The target was Flowering-promoting factor 1, with this sequence: MSGVWTFKNGVMRLVENPQGETSSRKKALVHLPSGEVVSSYSMLEEILTGLGWERYYGRDPDLFQFHKRSSIDLISLPGDFSKFNSVHMYDIVIKNPNIFHVRDT

The starting design was an 80-residue minibinder: GIVDARVEIRGHDIRIRVDTDRRTVTLTIDGVVTIYTFKENQSLLIIPFRLDGEEYAAKVMIWDFPGKTPVQIMIFNLPN

Predicted complex (target, then binder):
């Protein structure tokens, strides 16, 4: 099945059974505590801020980014929500365990 | 700095070497080398590749943090 490998502590590791489907069909990111689909970056920002993420304003003005200073971690999203796809959604799932799920729309 | 990640996926040797000083990513798949360079205003590279007809993407990020240039490397399997 599909997988995501992350580099941590000098090692690439597979994340077993990432939440959601991996087909090429359009995907949606679901916020599990509320049961709602993340339908805008305004909504996503509100959720991520509540989880301890902060906006990151780096060199790349075309990105919508968040960082978590305590873990030196970064979420990088396209500035245009219409380009928000499964790669970005699964990145969010992995970095926020048990909070998000990816499903087909 | 240099970050060097290596993994075996579907029996293929995948190496991703990030040079934060040169701002390059070297992707090596079974010894075949491809080099990518971050543009000056770029912090993210998404590099598609295939293994046995299956599609993958390497997501590589470098960003500014006081006293260092952190690196993140991820590989995604993109089915279909």
């Amino acid at each position: 099945m599909s997988g995501v490998w992350t580099f941590k502590n000098g090692v690439m590791r597979l994340v077993e059974n990432p939440q959601g489907e991996t087909s090429s069909r359009k995907k949606a990111l679901v916020h599990l505590p509320s049961g709602e689909v993340v339908s805008s970056y305004s909504m996503l920002e509100e959720i991520l801020t509540g989880l301890g993420w902060e906006r990151y304003y780096g060199r790349d003005p075309d990105l919508f980014q968040f960082h978590k200073r305590s873990s030196i971690d970064l979420i990088s999203l396209p500035g245009d929500f219409s380009k928000f796809n499964s790669v970005h959604m699964y990145d969010i799932v992995i970095k926020n365990p048990n909070i998000f799920h990816v499903r087909d729309t | 700095g240099i970050v060097d990640a290596r993994v075996e996926i579907r029996g293929h040797d995948i190496r991703i070497r990030v040079d934060t000083d040169r701002r390059t990513v070297t992707l090596t798949i079974d010894g075949v080398v491809t080099i990518y360079t971050f543009k000056e205003n770029q912090s993210l590279l998404i590099i598609p590749f295939r293994l046995d007809g299956e599609e993958y993407a390497a997501k590589v990020m470098i960003w500014d943090f006081p006293g260092k240039t952190p690196v993140q490397i991820m590989i995604f399997n993109l089915p279909n």

Every structure and binding effect you will meet here was computed, and none was measured.

## Round 1: L44N, I75P, P79E

We began with L44N, I75P and P79E. The binder's Ile75, in strand 7, paired backbone to backbone with target Trp5 and leaned on Trp5 and Met12. Leu44 touched target Leu63, and Pro79 touched target Thr22.

Predicted affinity diminished versus the parent, meaning the best design so far, and the mutations were dropped. No reliable complex emerged. Proline at 75 was a natural suspect, since it lacks the amide hydrogen used in strand pairing, but it was not tested alone.

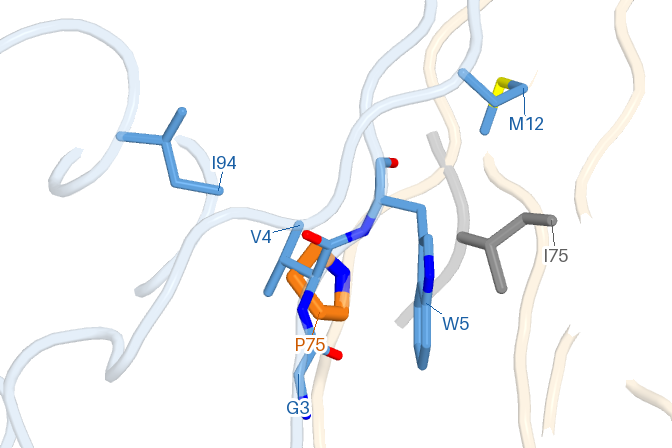
I75P laid onto the parent's pose, with the old side chain gray, the new one orange, and target residues including Trp5 and Met12 blue. The close-ups each come from a single predicted structure, whose polar contacts are dashed; only those that persist from model to model count as bonds in the text.

## Round 2: S43Y, N80R

Next came two loop mutations, S43Y and N80R. Ser43 hydrogen-bonded to target Gln65, while Asn80 only grazed target Ser23 and Ser24.

Interaction was predicted to be disfavoured, so the parent stayed. The variant could not be placed with confidence. Perhaps tyrosine was too long to keep serine's bond, though the arginine may also have mattered.

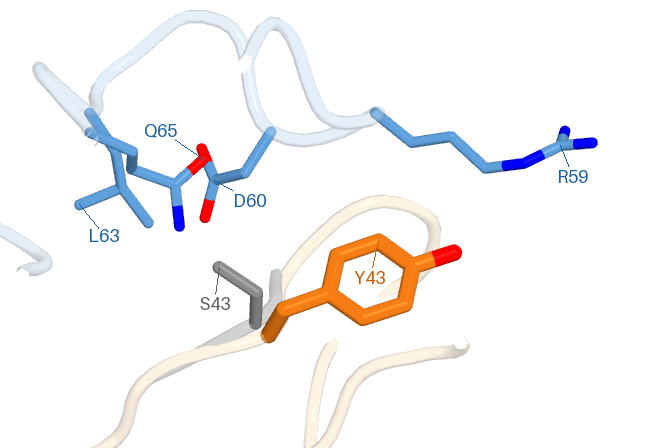
S43Y beside target Arg59, Asp60, Leu63 and Gln65.

## Round 3: P70S, F76M, N77G

P70S, F76M and N77G all fell in strand 7. Pro70 touched target Ile72, and Phe76 nestled among target Val4, Val87, Tyr90 and Asp91. Asn77 hydrogen-bonded to target Ser2 and paired with the Gly3 backbone.

The model reported impaired binding, with no dependable pose, and the set was discarded. Losing the ring at 76 may have left a gap, and glycine may have loosened the strand.

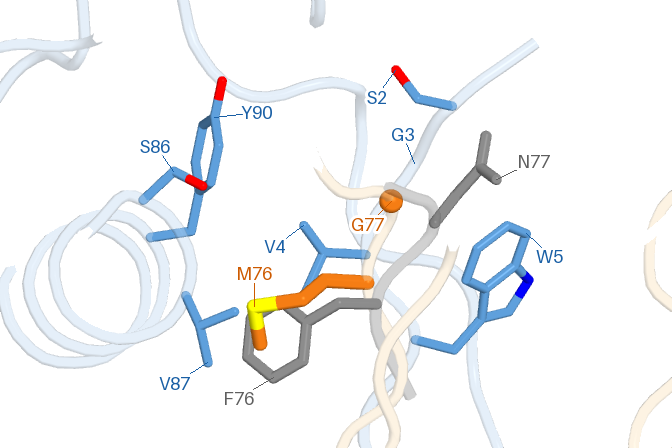
F76M and N77G with target Gly3, Val4, Val87 and Tyr90.

## Round 4: A5F, M61Y, I75L

Then came A5F, M61Y and I75L. Ala5, in strand 1, lay against target Phe7 and Met12, and Met61, in strand 6, against target Leu74 and Ser76. Ile75 met target Trp5 and Met12.

This form was predicted to perform worse than the parent, which we kept. Its placement was uncertain. Either new ring could have crowded the interface, and leucine favours strands less than isoleucine does.

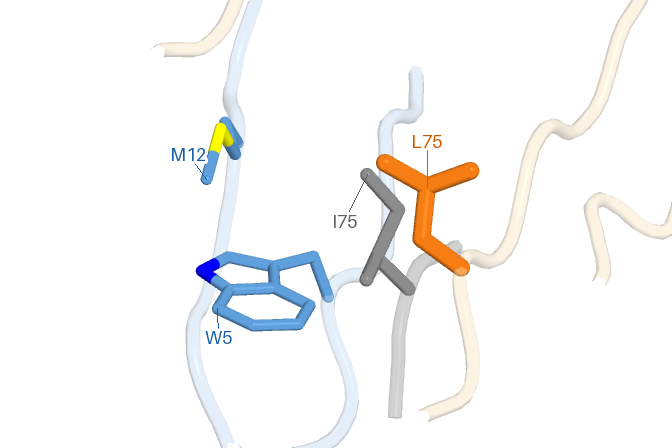
I75L next to target Trp5 and Met12.

## Round 5: R6V, L44F, N77M

This round combined R6V, L44F and N77M. Arg6 brushed target Met12, Leu44 in strand 5 rested on target Leu63, and Asn77 bonded to target Ser2 and Gly3.

Modelled binding remained comparable, and the parent stood. Val6 stayed peripheral, Phe44 additionally reached target Ser76 and His88, and Met77 traded the Ser2 hydrogen bond for contact with target Met1. Notice that extra contacts brought no clear predicted gain.

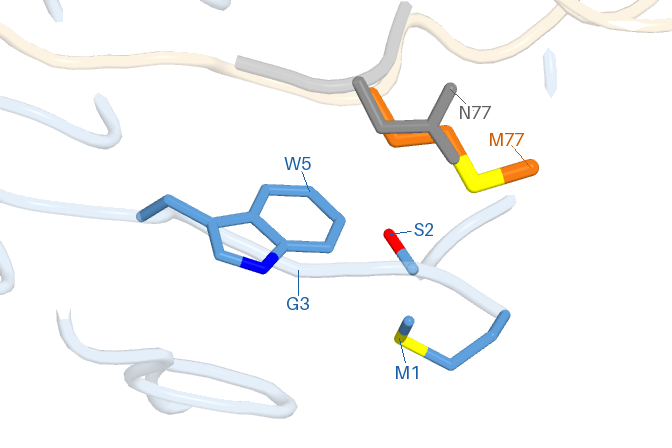
N77M near target Met1, Ser2 and Gly3.

## Round 6: D64N, F65N, F76Y

D64N and F65N altered strand 6, alongside F76Y. Asp64 formed a salt bridge with target Arg59 and a backbone hydrogen bond to Tyr56. Phe65 touched target Ile72, and Phe76 occupied the patch around target Val87.

The variant was expected to associate less readily than the parent and was set aside. Without a trustworthy pose, the candidate causes were a lost charge, a lost ring, and a hydroxyl pushed into largely nonpolar surroundings.

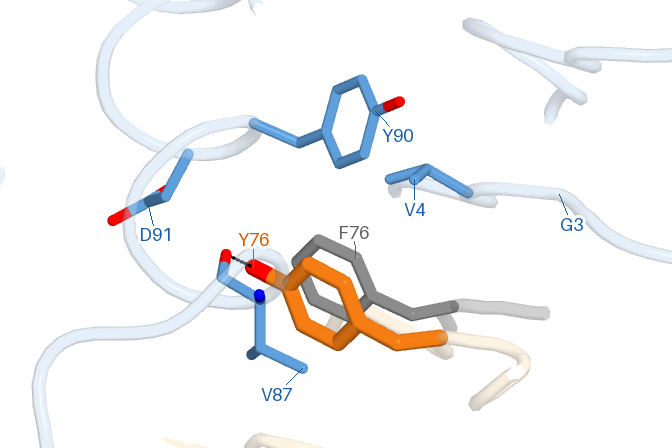
F76Y among target Val4, Val87, Tyr90 and Asp91.

## Round 7: I9T

Here we had a single mutation, I9T, in strand 1, where isoleucine rested against target Trp5.

Predicted affinity improved, and this became the parent. Thr9 still touched Trp5, while the binder's Val7 gained contact with that ring and its Lys68 reached target Ile72. Asn77 lost its bond to target Ser2. The smaller side chain may have let the sheet settle differently, but the contacts offered no firm explanation.

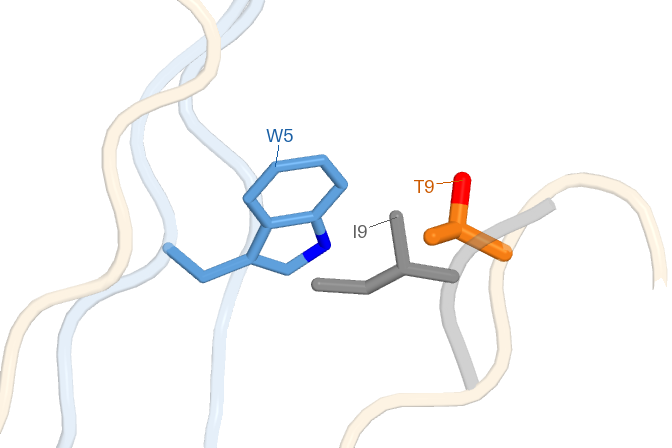
I9T against target Trp5.

## Round 8: M61D, M74Q, N77F

M61D, M74Q and N77F followed. Met61 touched target Leu74, Met74 in strand 7 lay against target Thr6 and Asp91, and Asn77 held only its backbone bond to target Gly3.

Interaction was predicted to be strongly favoured, and all three were carried forward. Asp61 hydrogen-bonded to target Ser76, Gln74 hydrogen-bonded to target Asp91, and Phe77 met target Met1 while keeping the backbone pairing. A short carboxylate suits a serine hydroxyl, which plausibly helped, but no single mutation could take the credit.

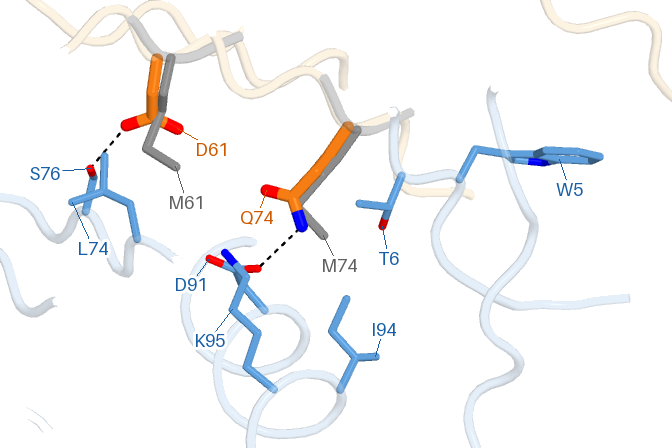
M74Q and M61D with target Thr6, Leu74, Ser76 and Asp91.

## Round 9: A5P

A5P changed the small strand 1 residue facing target Phe7 and Met12.

The computed result was impaired binding, so alanine stayed. Proline kept both contacts, but elsewhere Phe65 lost target His67 and Pro79 lost target Ser2, despite a new bond from Arg10 to target Met1. Proline probably distorted the strand and shifted the binder's seating.

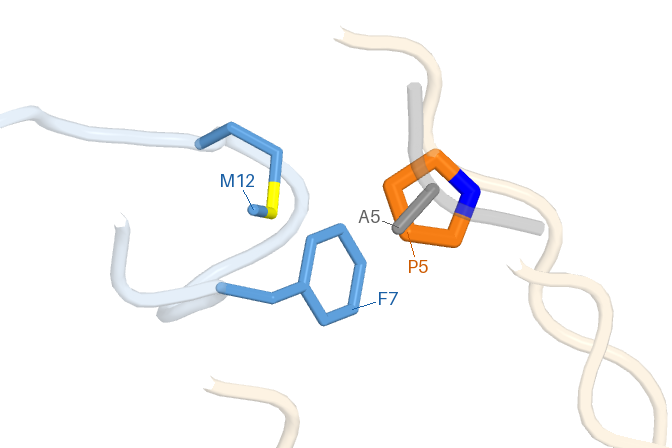
A5P facing target Phe7 and Met12.

## Round 10: Q42M, D64K

Now consider Q42M with D64K. Gln42, in a loop, skimmed target Asp60, and Asp64 paired its charge with target Arg59.

In the prediction, this form performed far worse than the parent and was dropped. Met42 remained marginal. Lys64 kept the backbone bond to target Tyr56 but lost the salt bridge, so placing a positive charge near Arg59 seemed the likelier cause.

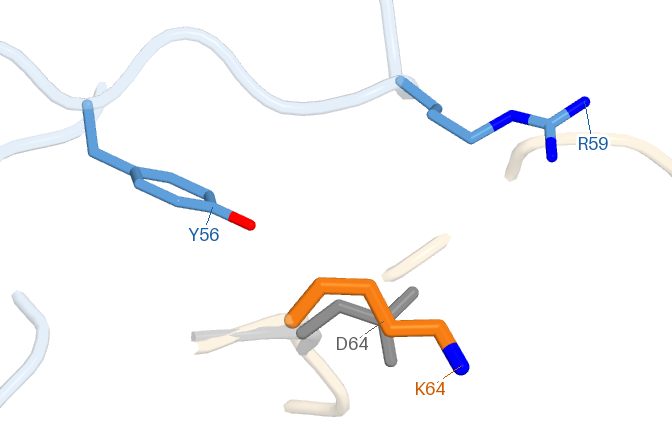
D64K near target Tyr56 and Arg59.

## Round 11: A5I, D61W, F77T

The next set was A5I, D61W and F77T. Ala5 faced target Phe7 and Met12, Asp61 bonded to target Ser76, and Phe77 covered target Met1.

Predicted binding deteriorated sharply, and the parent remained. No convincing complex was found. As in round 4, positions 5 and 61 had grown together, which suggested crowding without telling us where.

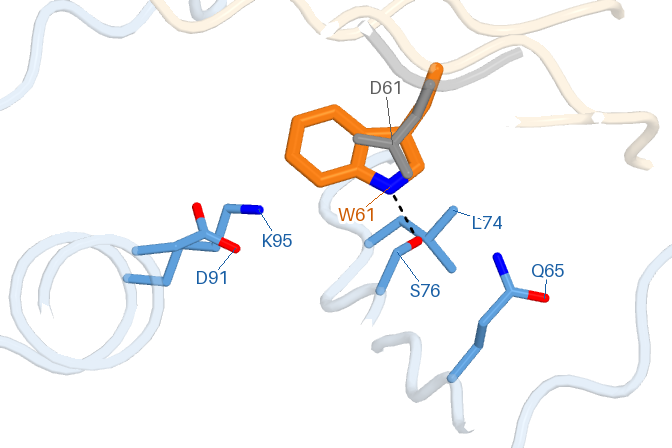
D61W with target Gln65, Leu74 and Ser76.

## Round 12: V7Y, N41Y, K68Q

V7Y, N41Y and K68Q were scattered across the binder. Val7, in strand 1, touched target Trp5 and Met12, and loop residue Asn41 hovered near target Pro61. The binder's Lys68 hydrogen-bonded to the backbone of target Lys68 and Ser71.

This variant was modelled to associate far less readily and was discarded. Tyr7 gained a hydrogen bond to target Trp5 and Tyr41 settled on target Pro61, but Gln68 held nothing steadily, and Asp61 and Gln72 lost contacts with target Leu74. The losses apparently outweighed the gains.

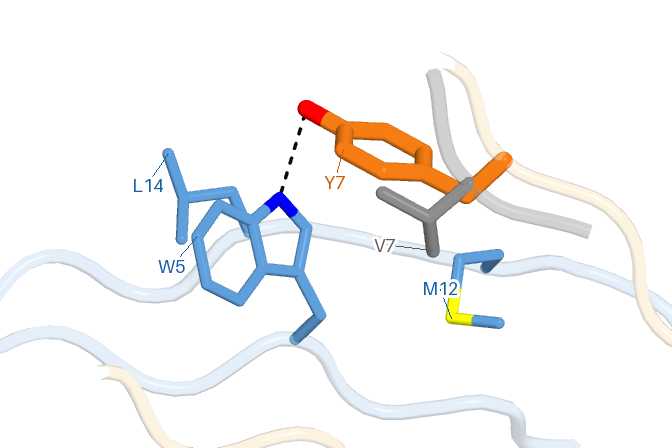
V7Y beside target Trp5, Met12 and Leu14.

## Round 13: R6S, F65S, F77I

R6S, F65S and F77I each shrank a side chain. Arg6 scarcely reached target Met12, Phe65 lay on target Tyr56 and His67, and Phe77 engaged target Met1 and Gly3.

Predicted affinity was retained, and we stayed with the parent. Ser6 remained marginal, and Ser65 kept only Tyr56. Ile77 instead touched target Leu14 and Glu16 and paired with the Val15 backbone, hinting that this end of the interface could rearrange.

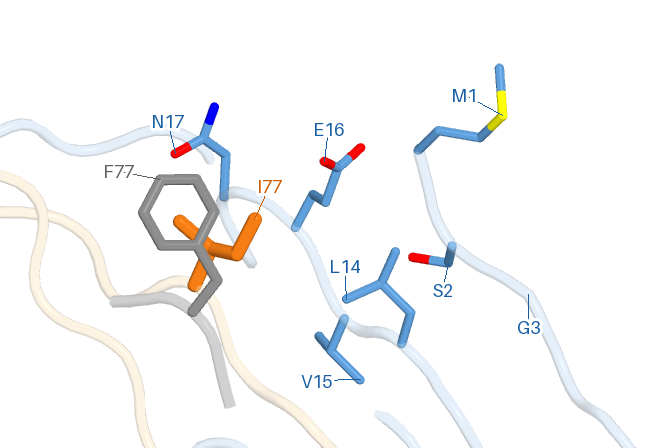
F77I with target Met1, Gly3, Leu14, Val15 and Glu16.

## Round 14: I14V, V60I, W63F

Then we had I14V, V60I and W63F. Neither Ile14 nor Val60 touched the target consistently, whereas Trp63, in strand 6, spanned target Tyr56 and Leu74.

Interaction was predicted to be heavily disfavoured, and the parent was kept. Phe63 reached only Leu74, and the binder's Ala5 and Val7 lost target Met12. The smaller ring probably could not bridge the site, though the other mutations might have disturbed the binder's own packing.

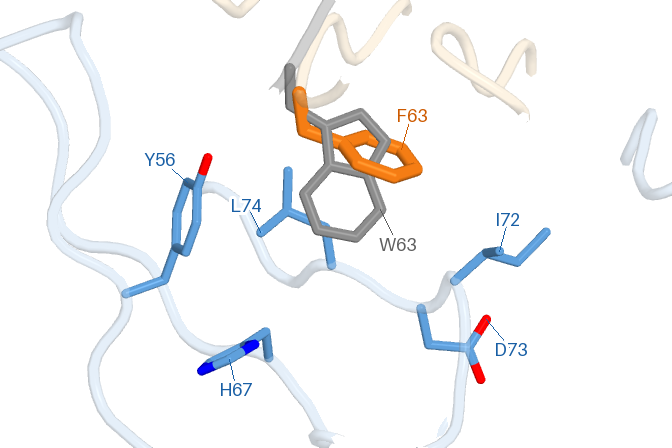
W63F near target Tyr56, His67 and Leu74.

## Round 15: A57K, Q74M

A57K came with Q74M, a return to the starting residue. Ala57, in strand 6, lightly brushed target Val87, while Gln74 touched target Thr6 and bonded to Asp91.

The model gave improved binding, making this the parent. Lys57 stayed at the margin, but Met74 lay along target Thr6, Asp91, Ile94 and Lys95. Broad packing by a flexible nonpolar chain may have been worth more than the hydrogen bond. If so, round 8 had succeeded despite its glutamine.

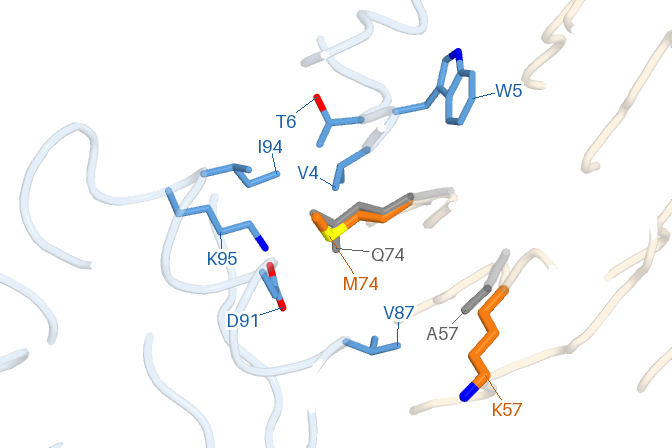
Q74M and A57K with target Thr6, Val87, Asp91, Ile94 and Lys95.

## Round 16: T9I, F65R, P70F

T9I, another reversion, was joined by F65R and P70F. Thr9 touched target Trp5, Phe65 rested on target Tyr56 and His67, and Pro70 no longer had a stable partner.

This form was predicted to perform better than the parent and was adopted. Arg65 hydrogen-bonded to target His67 and the backbone of target Lys68 and Ser71, Phe70 met target Ile72, and Ile9 kept Trp5. Arginine's reach and hydrogen-bond donors plausibly suited that target loop. Given round 7, isoleucine may simply have come along for the ride.

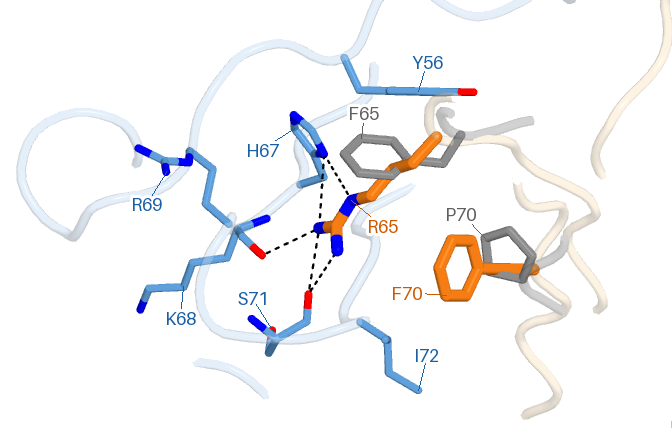
F65R and P70F with target His67, Lys68, Ser71 and Ile72.

## What the predictions favoured

The round 16 design was the best overall, with far better predicted binding than the start. It carried A57K, M61D, F65R, P70F and N77F: GIVDARVEIRGHDIRIRVDTDRRTVTLTIDGVVTIYTFKENQSLLIIPFRLDGEEYKAKVDIWDRPGKTFVQIMIFFLPN

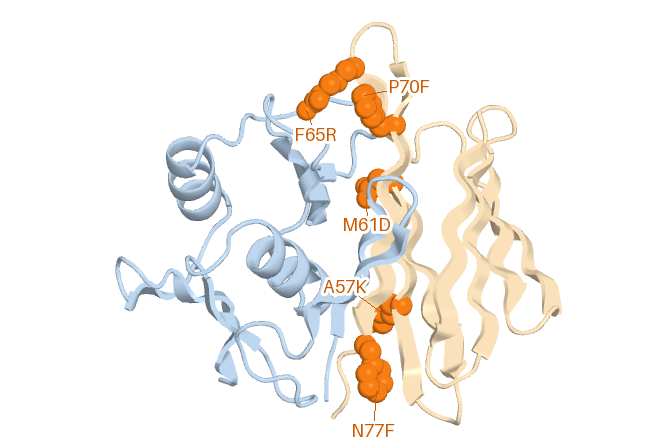
The final complex, with the target pale blue, the binder pale orange, and side chains changed from the start as orange spheres.

So what did this target want? The predictions favoured a binder strand whose residues 73, 75 and 77 paired with the backbone of target Phe7, Trp5 and Gly3. Its side chains were nonpolar: Ile75 against target Trp5 and Met12, and Met74 and Phe76 against the target helix bearing Asp91.

Beside that strand, they favoured a short hydrogen-bond acceptor at 61 for target Ser76, tryptophan at 63 across target Tyr56 and Leu74, and Lys59 paired with target Asp91. Aspartate was preferred at 64, although its salt bridge was absent from the final complex. Arginine at 65 and phenylalanine at 70 together suited the loop around target Ile72, while positions 6, 9 and 77 accepted alternatives.

The changes to avoid, mostly inferred from combined mutations, were proline at 5 or 75, bulk at 5, 7 or 61, a smaller ring at 63, replacement of Phe76, and a positive charge at 64.